How do you grip a surface that mixes positive charge with grease? This site, on the polymorphic toxin type 35 domain-containing protein from Corynebacterium macginleyi, is mostly helical, with arginines and lysines scattered among nonpolar side chains. A binder has to cover the oily parts while accommodating the charges beside them.

Target sequence: MCPLSGGRALLARIGLRAAVNQFGKAQVKKAAKSYLLRQNANKWGHIMAPKHCWSKVGAKSKEQIADLLGRAMAEGHHSDHGSQARKAEWSYQGRTITATYNKNGGQISDGWVNKIGGKC

Starting 79-residue minibinder: NMTKDEKKFLEVLKAAYVILKEAKKEKNKEEIEELKEGFLFLQLEYAIGYLVGSNELKKEYEEVKKKIEKVIEESEEEQ

The two are predicted to dock like this:
């Protein structure tokens, strides 16, 4: 009998399963934000274009937008976005935030807030 | 060689493998599906954050990933 086995029993498989899921989501959010903040001015010019409607969710800076896109990656609904990309769609403040990423490498390519009636 | 974050990621991935084997042994389909979701997020974390990480992490990741995929495949073949 090992006295340390009692401590591991207290972590119970149910708790460990929940911890795995929460760790994965937290780390995706962190990694996505870090990746985006390292991107060049050309990529950010595209993401921040006025047609992408970031002002409608109160986001003005690269930091704010990267945070929201990381949250979309962690909490959003993921689906195919063409043959080579996927997207994550996340409801926030009455809008849908979309992040797109490479299916194979996970690199985030773009992101936007939806238009309503063809307008921000 | 591996960073603290890389070591923690691998530790969590290995834990997921262990509890997935337990869930398969018990034929707990709902738990298996929940663990598959956690595994997908771990794969996405690797792809975004560690693709250019240490060679040691890459090797260990691929080994554990293969083991997890085999357990999932076997559980689907049994039912």
């Amino acid at each position: 009998m090992c006295p340390l086995s009692g401590g591991r029993a207290l972590l119970a498989r149910i708790g460990l399963r929940a911890a795995v899921n929460q760790f994965g989501k937290a780390q995706v959010k962190k990694a996505a934000k870090s990746y985006l903040l390292r991107q060049n001015a050309n990529k950010w010019g595209h993401i921040m274009a006025p047609k992408h409607c970031w002002s409608k969710v109160g986001a003005k800076s690269k930091e704010q937008i990267a945070d929201l896109l990381g949250r979309a990656m962690a909490e959003g609904h993921h689906s195919d976005h063409g043959s080579q990309a996927r997207k994550a769609e996340w409801s926030y403040q009455g809008r849908t935030i979309t992040a797109t990423y490479n299916k194979n490498g996970g690199q985030i390519s773009d992101g936007w807030v939806n238009k309503i009636g063809g307008k921000c | 060689n591996m960073t603290k974050d890389e070591k923690k990621f691998l530790e969590v991935l290995k834990a997921a493998y262990v509890i997935l084997k337990e869930a398969k042994k018990e034929k707990n389909k709902e738990e298996i599906e929940e663990l598959k979701e956690g595994f997908l997020f771990l794969q996405l974390e690797y792809a975004i954050g560690y693709l250019v990480g240490s060679n040691e992490l890459k090797k260990e990741y691929e080994e554990v990933k293969k083991k997890i995929e085999k357990v999932i495949e076997e559980s689907e073949e049994e039912q």

All structures and binding effects here came from computation, and none was measured. Each step was built on the incumbent, the best design up to that point, and compared with it.

## Step 1: V12E

Val12, on the binder's first helix, rested against the target's Val20 and Phe23. Changing it to glutamate was computed to be strongly unfavorable, and the variant had no reliable bound arrangement. The likely cause was a carboxylate forced against nonpolar surface, where it would lose water and gain little in return.

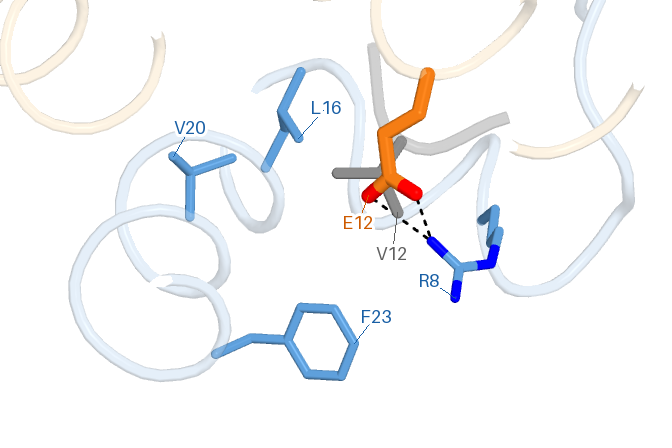
V12E near target Arg8, Leu16, Val20 and Phe23, with the old side chain gray, the new one orange and target residues blue. In every panel, a dashed line is a polar contact in that particular model; the description keeps to bonds found in a majority of the models.

## Step 2: L42V

From the second helix, binder Leu42 also touched the target's Phe23. A large unfavorable effect was computed for valine here, and the binder's placement became uncertain. Valine is still hydrophobic, but it is shorter and less comfortable in a helix, so reach or helix stability may have suffered.

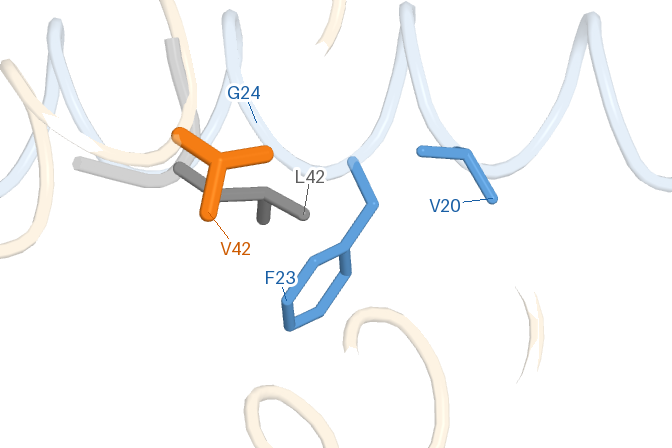
L42V with target Val20, Phe23 and Gly24.

## Step 3: D5E

Binder Asp5 formed a salt bridge with target Lys30. Lengthening it to glutamate was computed to be about neutral, so the incumbent stayed. The bridge survived, suggesting that the flexible lysine could meet either acid. Elsewhere, binder Ala47 picked up target Gly105, while binder Leu44 let go of target Val28.

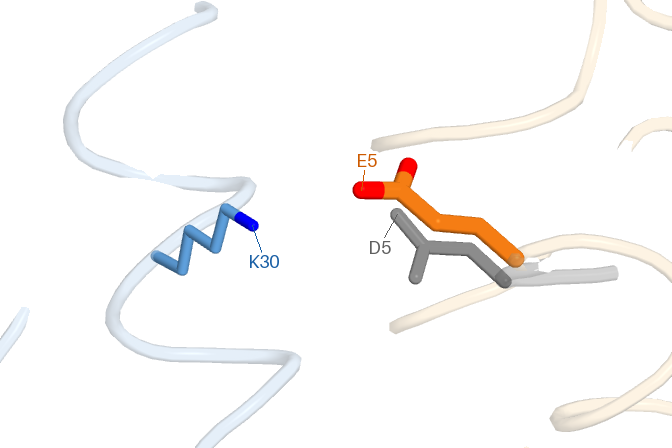
D5E beside target Lys30.

## Step 4: K8E and E34L

Two binder residues changed together: Lys8, which lay against target Phe23, and Glu34, which both touched target Arg17 and paired with its charge. The combination was computed to be unfavorable, with no dependable model of the complex. Leucine cannot make the salt bridge, and glutamate offers a ring less hydrocarbon than lysine does. Either could have been responsible.

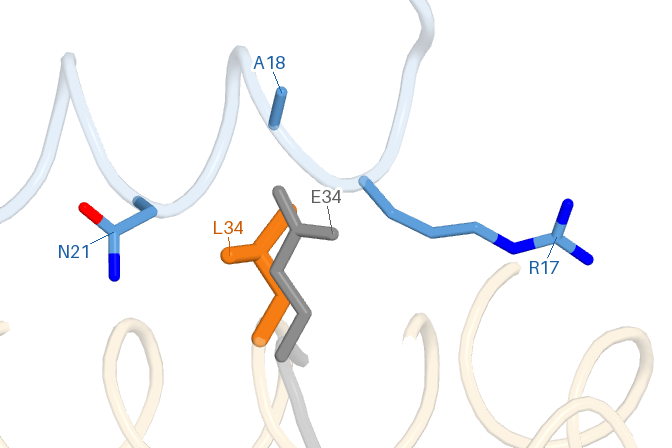
E34L with target Arg17, Ala18 and Asn21.

## Step 5: A47Y

Binder Ala47 only grazed the target's loop at Gly105 and Gly106. Tyrosine in its place was computed to make little difference and was not kept. The ring settled against Gly105, but the binder's Ala15 and Leu44 lost touch with target Leu16 and Val28, respectively. The gain and losses may simply have cancelled.

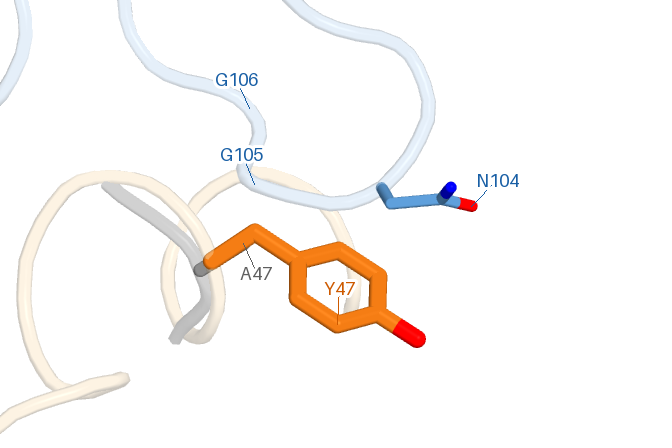
A47Y by target Asn104, Gly105 and Gly106.

## Step 6: A15V and L35K

Binder Ala15 sat against target Leu16, and binder Leu35 against target Arg17. Changing both was computed to be very unfavorable, and no trustworthy binding mode emerged. Lysine would put a positive charge beside the arginine, while valine might crowd a close contact. This step could not separate the two effects.

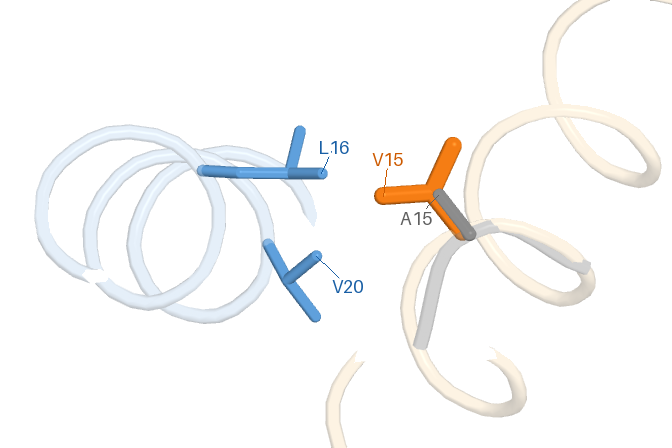
A15V near target Leu16 and Val20, with the variant laid onto the earlier design's pose.

## Step 7: L35D

This time only binder Leu35, the neighbor of target Arg17, changed. Aspartate was computed to be strongly unfavorable, leaving the docking uncertain. An acid next to arginine sounds attractive, but arginine also has a hydrocarbon stem. Leucine probably covered that stem in a way that short, charged aspartate could not.

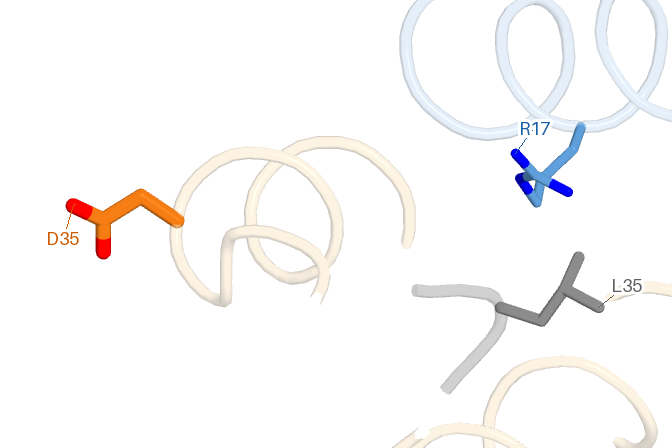
L35D at target Arg17, with the variant superimposed on the earlier design's pose.

## Step 8: F41D

The ring of binder Phe41 lay across target Gly24, Lys25 and Ala74. For aspartate, the computed effect was heavily unfavorable, and no convincing complex was found. Glycine and alanine leave room for a broad, flat partner, and a possible charge pair with Lys25 apparently could not replace that coverage.

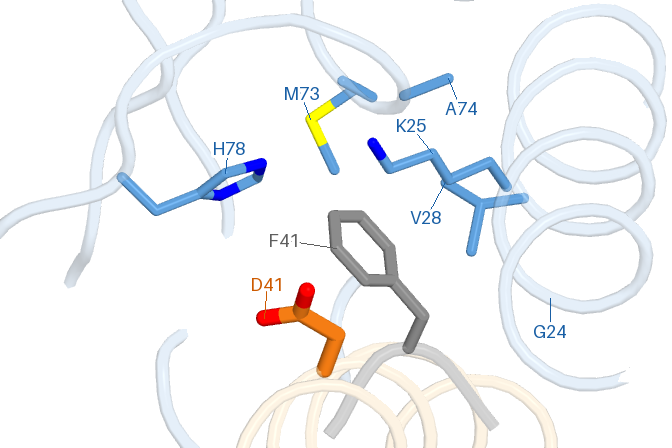
F41D among target Gly24, Lys25, Val28, Met73, Ala74 and His78, with the variant placed on the earlier design's pose.

## Step 9: I48L

Binder Ile48 contacted target Ala31 and Gly106. Its isomer leucine was computed to be strongly favorable and became the incumbent. Leu48 reached target Ala31, Ala32, Tyr35 and Ile108, and its backbone hydrogen-bonded to Arg38, although binder Leu44 lost target Val28. Leucine branches one carbon farther from the backbone, which plausibly let the same atoms fit this nonpolar pocket better.

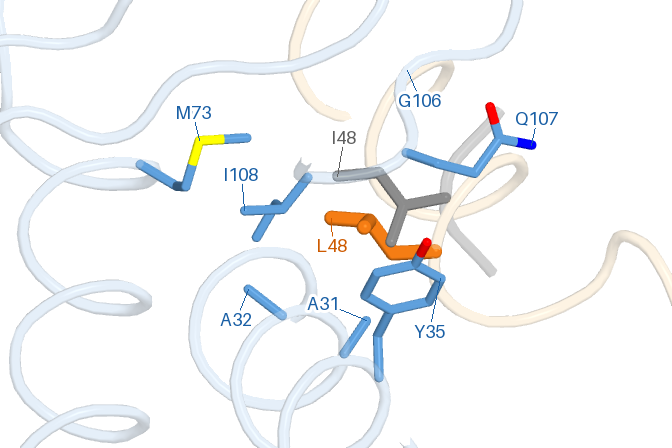
I48L with target Ala31, Ala32, Tyr35, Met73, Gly106 and Ile108.

## Step 10: L44M

In the new incumbent, binder Leu44 leaned on target Met73 and Tyr101. Methionine was computed to be unfavorable. It kept Tyr101 but traded Met73 for His78, while binder Ala47 gained target Gly105. A slimmer, more flexible chain may have filled the space less snugly.

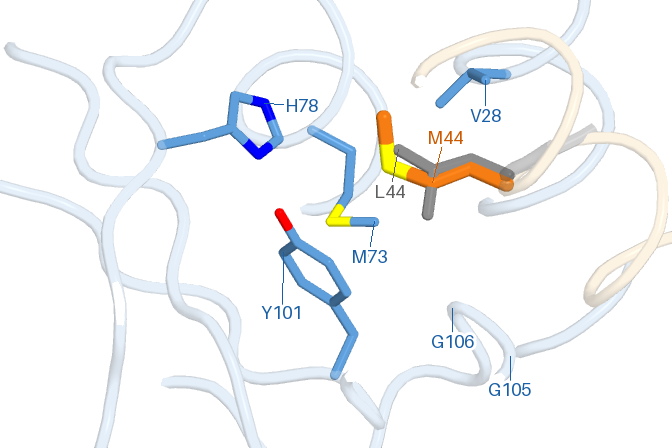
L44M near target Val28, Met73, His78 and Tyr101.

## Step 11: K8F

Binder Lys8, which ran alongside target Phe23, became phenylalanine. The change was computed to be unfavorable. Phe8 still touched Phe23 and found no other partner, so the contacts did not explain the drop. Pairing two aromatic rings was no automatic gain.

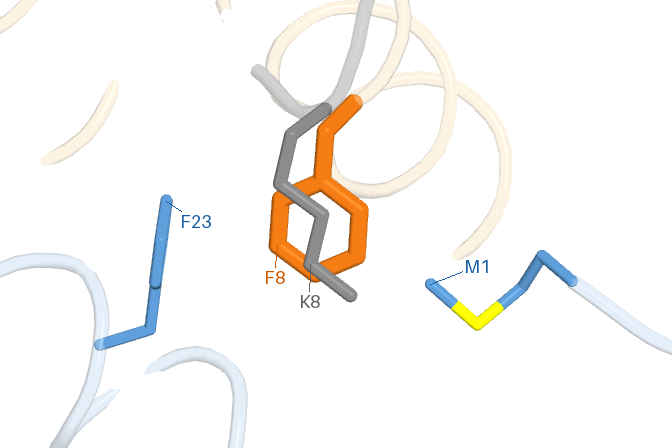
K8F with target Met1 and Phe23.

## Step 12: L44F

Binder Leu44, seated on target Met73 and Tyr101, was next enlarged to phenylalanine. Here the computed result was markedly unfavorable. The ring kept both partners and added Val28 and His78, yet binder Ala16 came away from target Val20. Extra bulk may have shifted the binder at the expense of its first helix. Together with methionine, this suggested a site suited to leucine's shape.

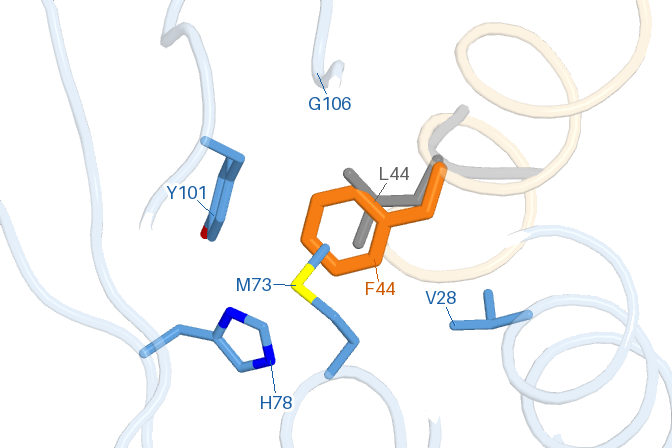
L44F among target Val28, Met73, His78 and Tyr101.

## Step 13: L35W

Tryptophan replaced binder Leu35 beside target Arg17 and was computed to be unfavorable. The large ring touched target Leu16, Arg17 and Val20, and the binder's Leu42 and Leu44 gained Val20 and Val28, respectively. However, binder Lys8 lost target Phe23, and binder Val12 lost both Val20 and Phe23. The ring seemed to prop the first helix away from its nonpolar patch.

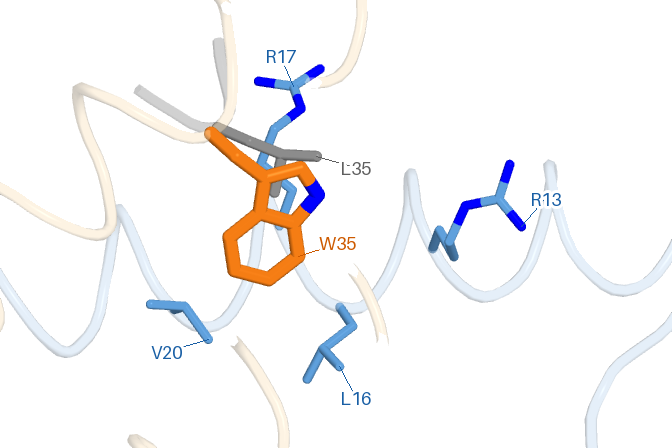
L35W with target Arg13, Leu16, Arg17 and Val20.

## Step 14: E31A

Binder Glu31 made salt bridges to target Arg13 and Arg17 and also lay against the latter. Trimming it to alanine was computed to be favorable, and the change was carried forward. Alanine still touched Arg17. Binder Glu37 gained a hydrogen bond to target Asn21, while binder Ala15 lost target Leu16. Exposed salt bridges are often worth little, and with other glutamates nearby, a small helix-favoring residue may have served better.

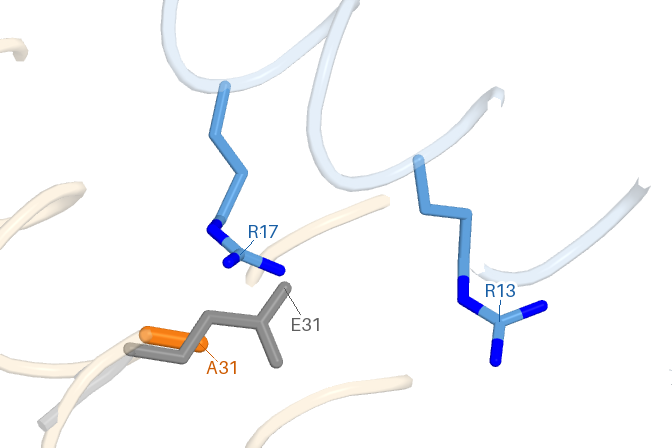
E31A beside target Arg13 and Arg17.

## Step 15: F41Y and V52M

By now binder Phe41 covered target Gly24, Lys25, Val28 and Ala74, while Val52, in a binder loop, had no lasting target contact. The paired change was computed to be favorable and gave a new incumbent. Tyr41 stayed on Gly24, Lys25 and Val28, without the Ala74 contact, and Met52 found no steady partner. The contacts offered no clear explanation, and neither change could be credited alone.

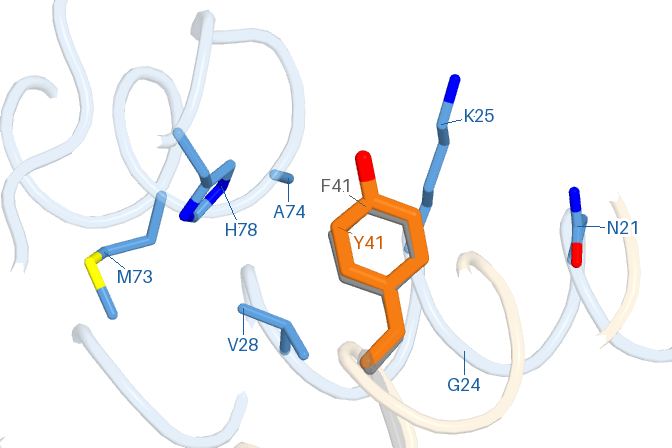
F41Y among target Asn21, Gly24, Lys25, Val28, Met73 and Ala74.

## Step 16: L48I

Binder Leu48, nestled among target Ala31, Ala32, Tyr35 and Ile108 with a backbone bond to Arg38, went back to isoleucine. The reversal was computed to be strongly unfavorable. Isoleucine held Ala31, Ala32 and Tyr35 but lost Ile108 and the hydrogen bond. The binder's Leu40, Leu44 and Ala47 also lost target His78, Met73 and Gly106, respectively. Branching here apparently governed how this whole stretch of helix sat.

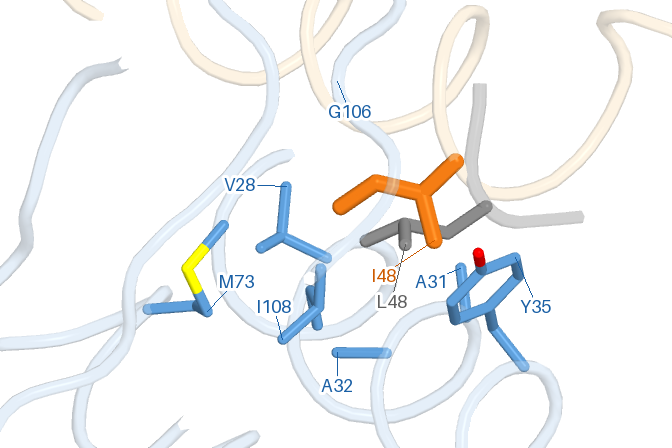
L48I with target Ala31, Ala32, Tyr35, Gly106 and Ile108.

## Step 17: E45F

Binder Glu45 touched target Gln27 and hydrogen-bonded to it. A favorable effect was computed for phenylalanine, which joined the incumbent. Phe45 lay over target Gln27 and Ala31, and binder Tyr50 came to rest on target Lys30, Ala31 and Ser34, though binder Leu51 lost target Gln107. Wider coverage of the target helix probably outweighed the lost hydrogen bond.

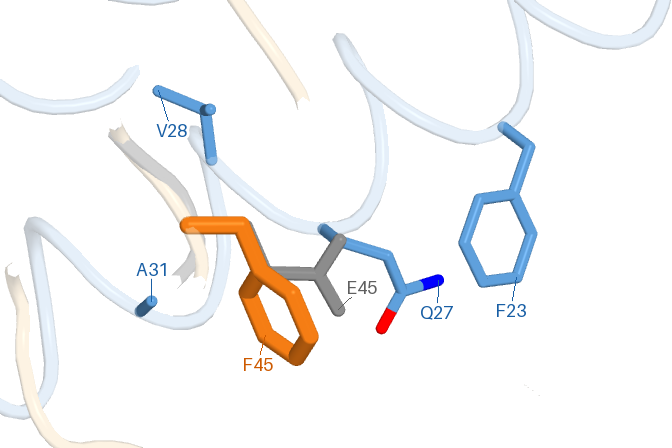
E45F near target Phe23, Gln27, Val28 and Ala31.

## Step 18: L51E

Leu51, in the binder's loop, had no persistent partner on the target. Glutamate there was computed to be unfavorable. It hydrogen-bonded to target Gln107, binder Glu37 paired with target Lys25, and binder Phe45 reached target Phe23. But binder Tyr50 left target Lys30, Ala31 and Ser34, suggesting that the loop rearranged and gave up more than it gained.

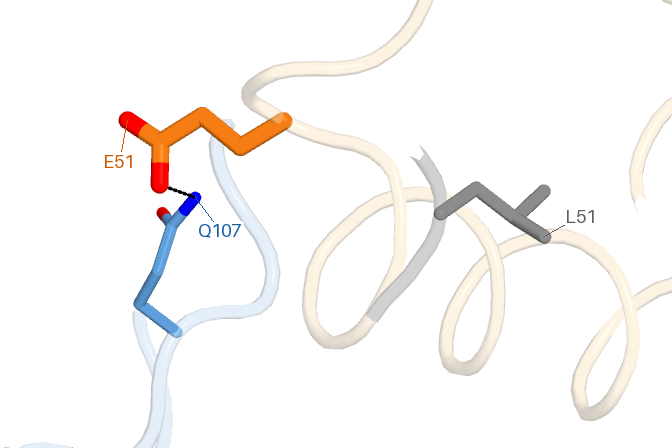
L51E by target Gln107, with the old binder laid onto the new pose.

## Step 19: F9Q

Binder Phe9 only brushed target Phe23. Glutamine was computed to be strongly unfavorable, and the complex could no longer be modelled reliably. So faint a contact hardly explained the result. The ring may instead have supported the binder's own core, holding its helices in position.

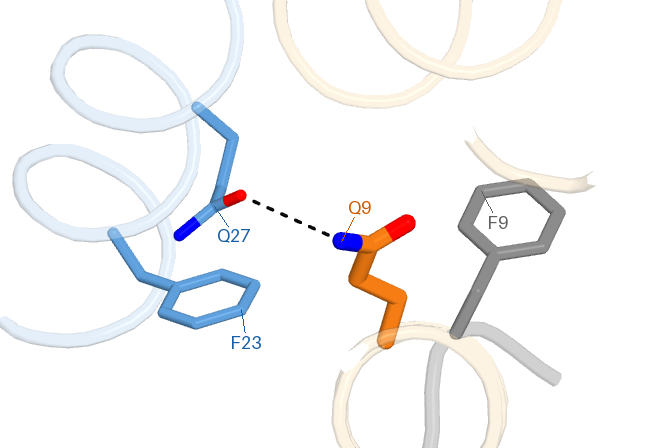
F9Q with target Phe23 and Gln27.

## What the predictions favor

The best design was the one from step 17, carrying E31A, F41Y, E45F, I48L and V52M. It was computed to be far more favorable than the start, with a confidently modelled interface.

Final sequence: NMTKDEKKFLEVLKAAYVILKEAKKEKNKEAIEELKEGFLYLQLFYALGYLMGSNELKKEYEEVKKKIEKVIEESEEEQ

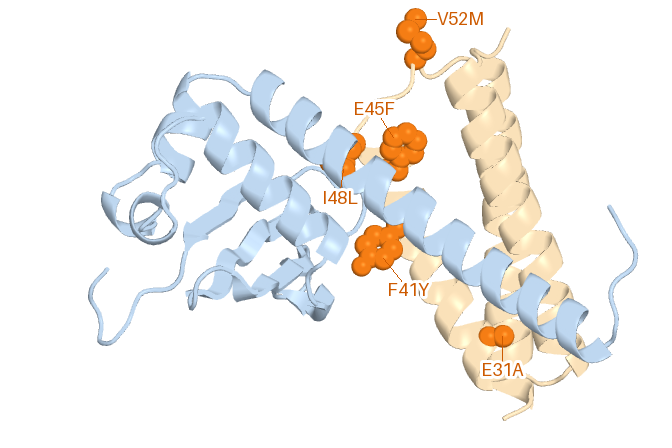
The whole final complex, with the target pale blue, the binder pale orange and side chains that differ from the start as orange spheres.

The predictions favored closely fitted nonpolar side chains along the binder's second helix. Leu48 suited the pocket at target Ala31, Ala32, Tyr35 and Ile108, as Leu44 suited target Met73 and Tyr101. Rings at binder positions 41 and 45 covered the target helix from Gly24 to Ala31, with binder Tyr50 extending the coverage to Ser34. In the final model, Tyr41 also hydrogen-bonded to the backbone of target Ala74.

The target's Val20 and Phe23 patch called for hydrophobic partners, supplied by binder Val12, Ala16 and Leu42, with Lys8 alongside and Phe9 worth keeping. Target Arg17 was best met by a mixture: binder Ile19, Ala31 and Leu35 against its side chain, and Glu34 at its charge. Binder Glu26 paired with target Arg13.

The things to avoid, on these predictions, were acids at binder positions 12, 35, 41 and 51, branching next to the backbone at 42 and 48, and bulky rings at 8, 35 and 44. Despite its positive charges, this target was predicted to reward shape and nonpolar fit most, and a new contact was no bargain when it displaced others.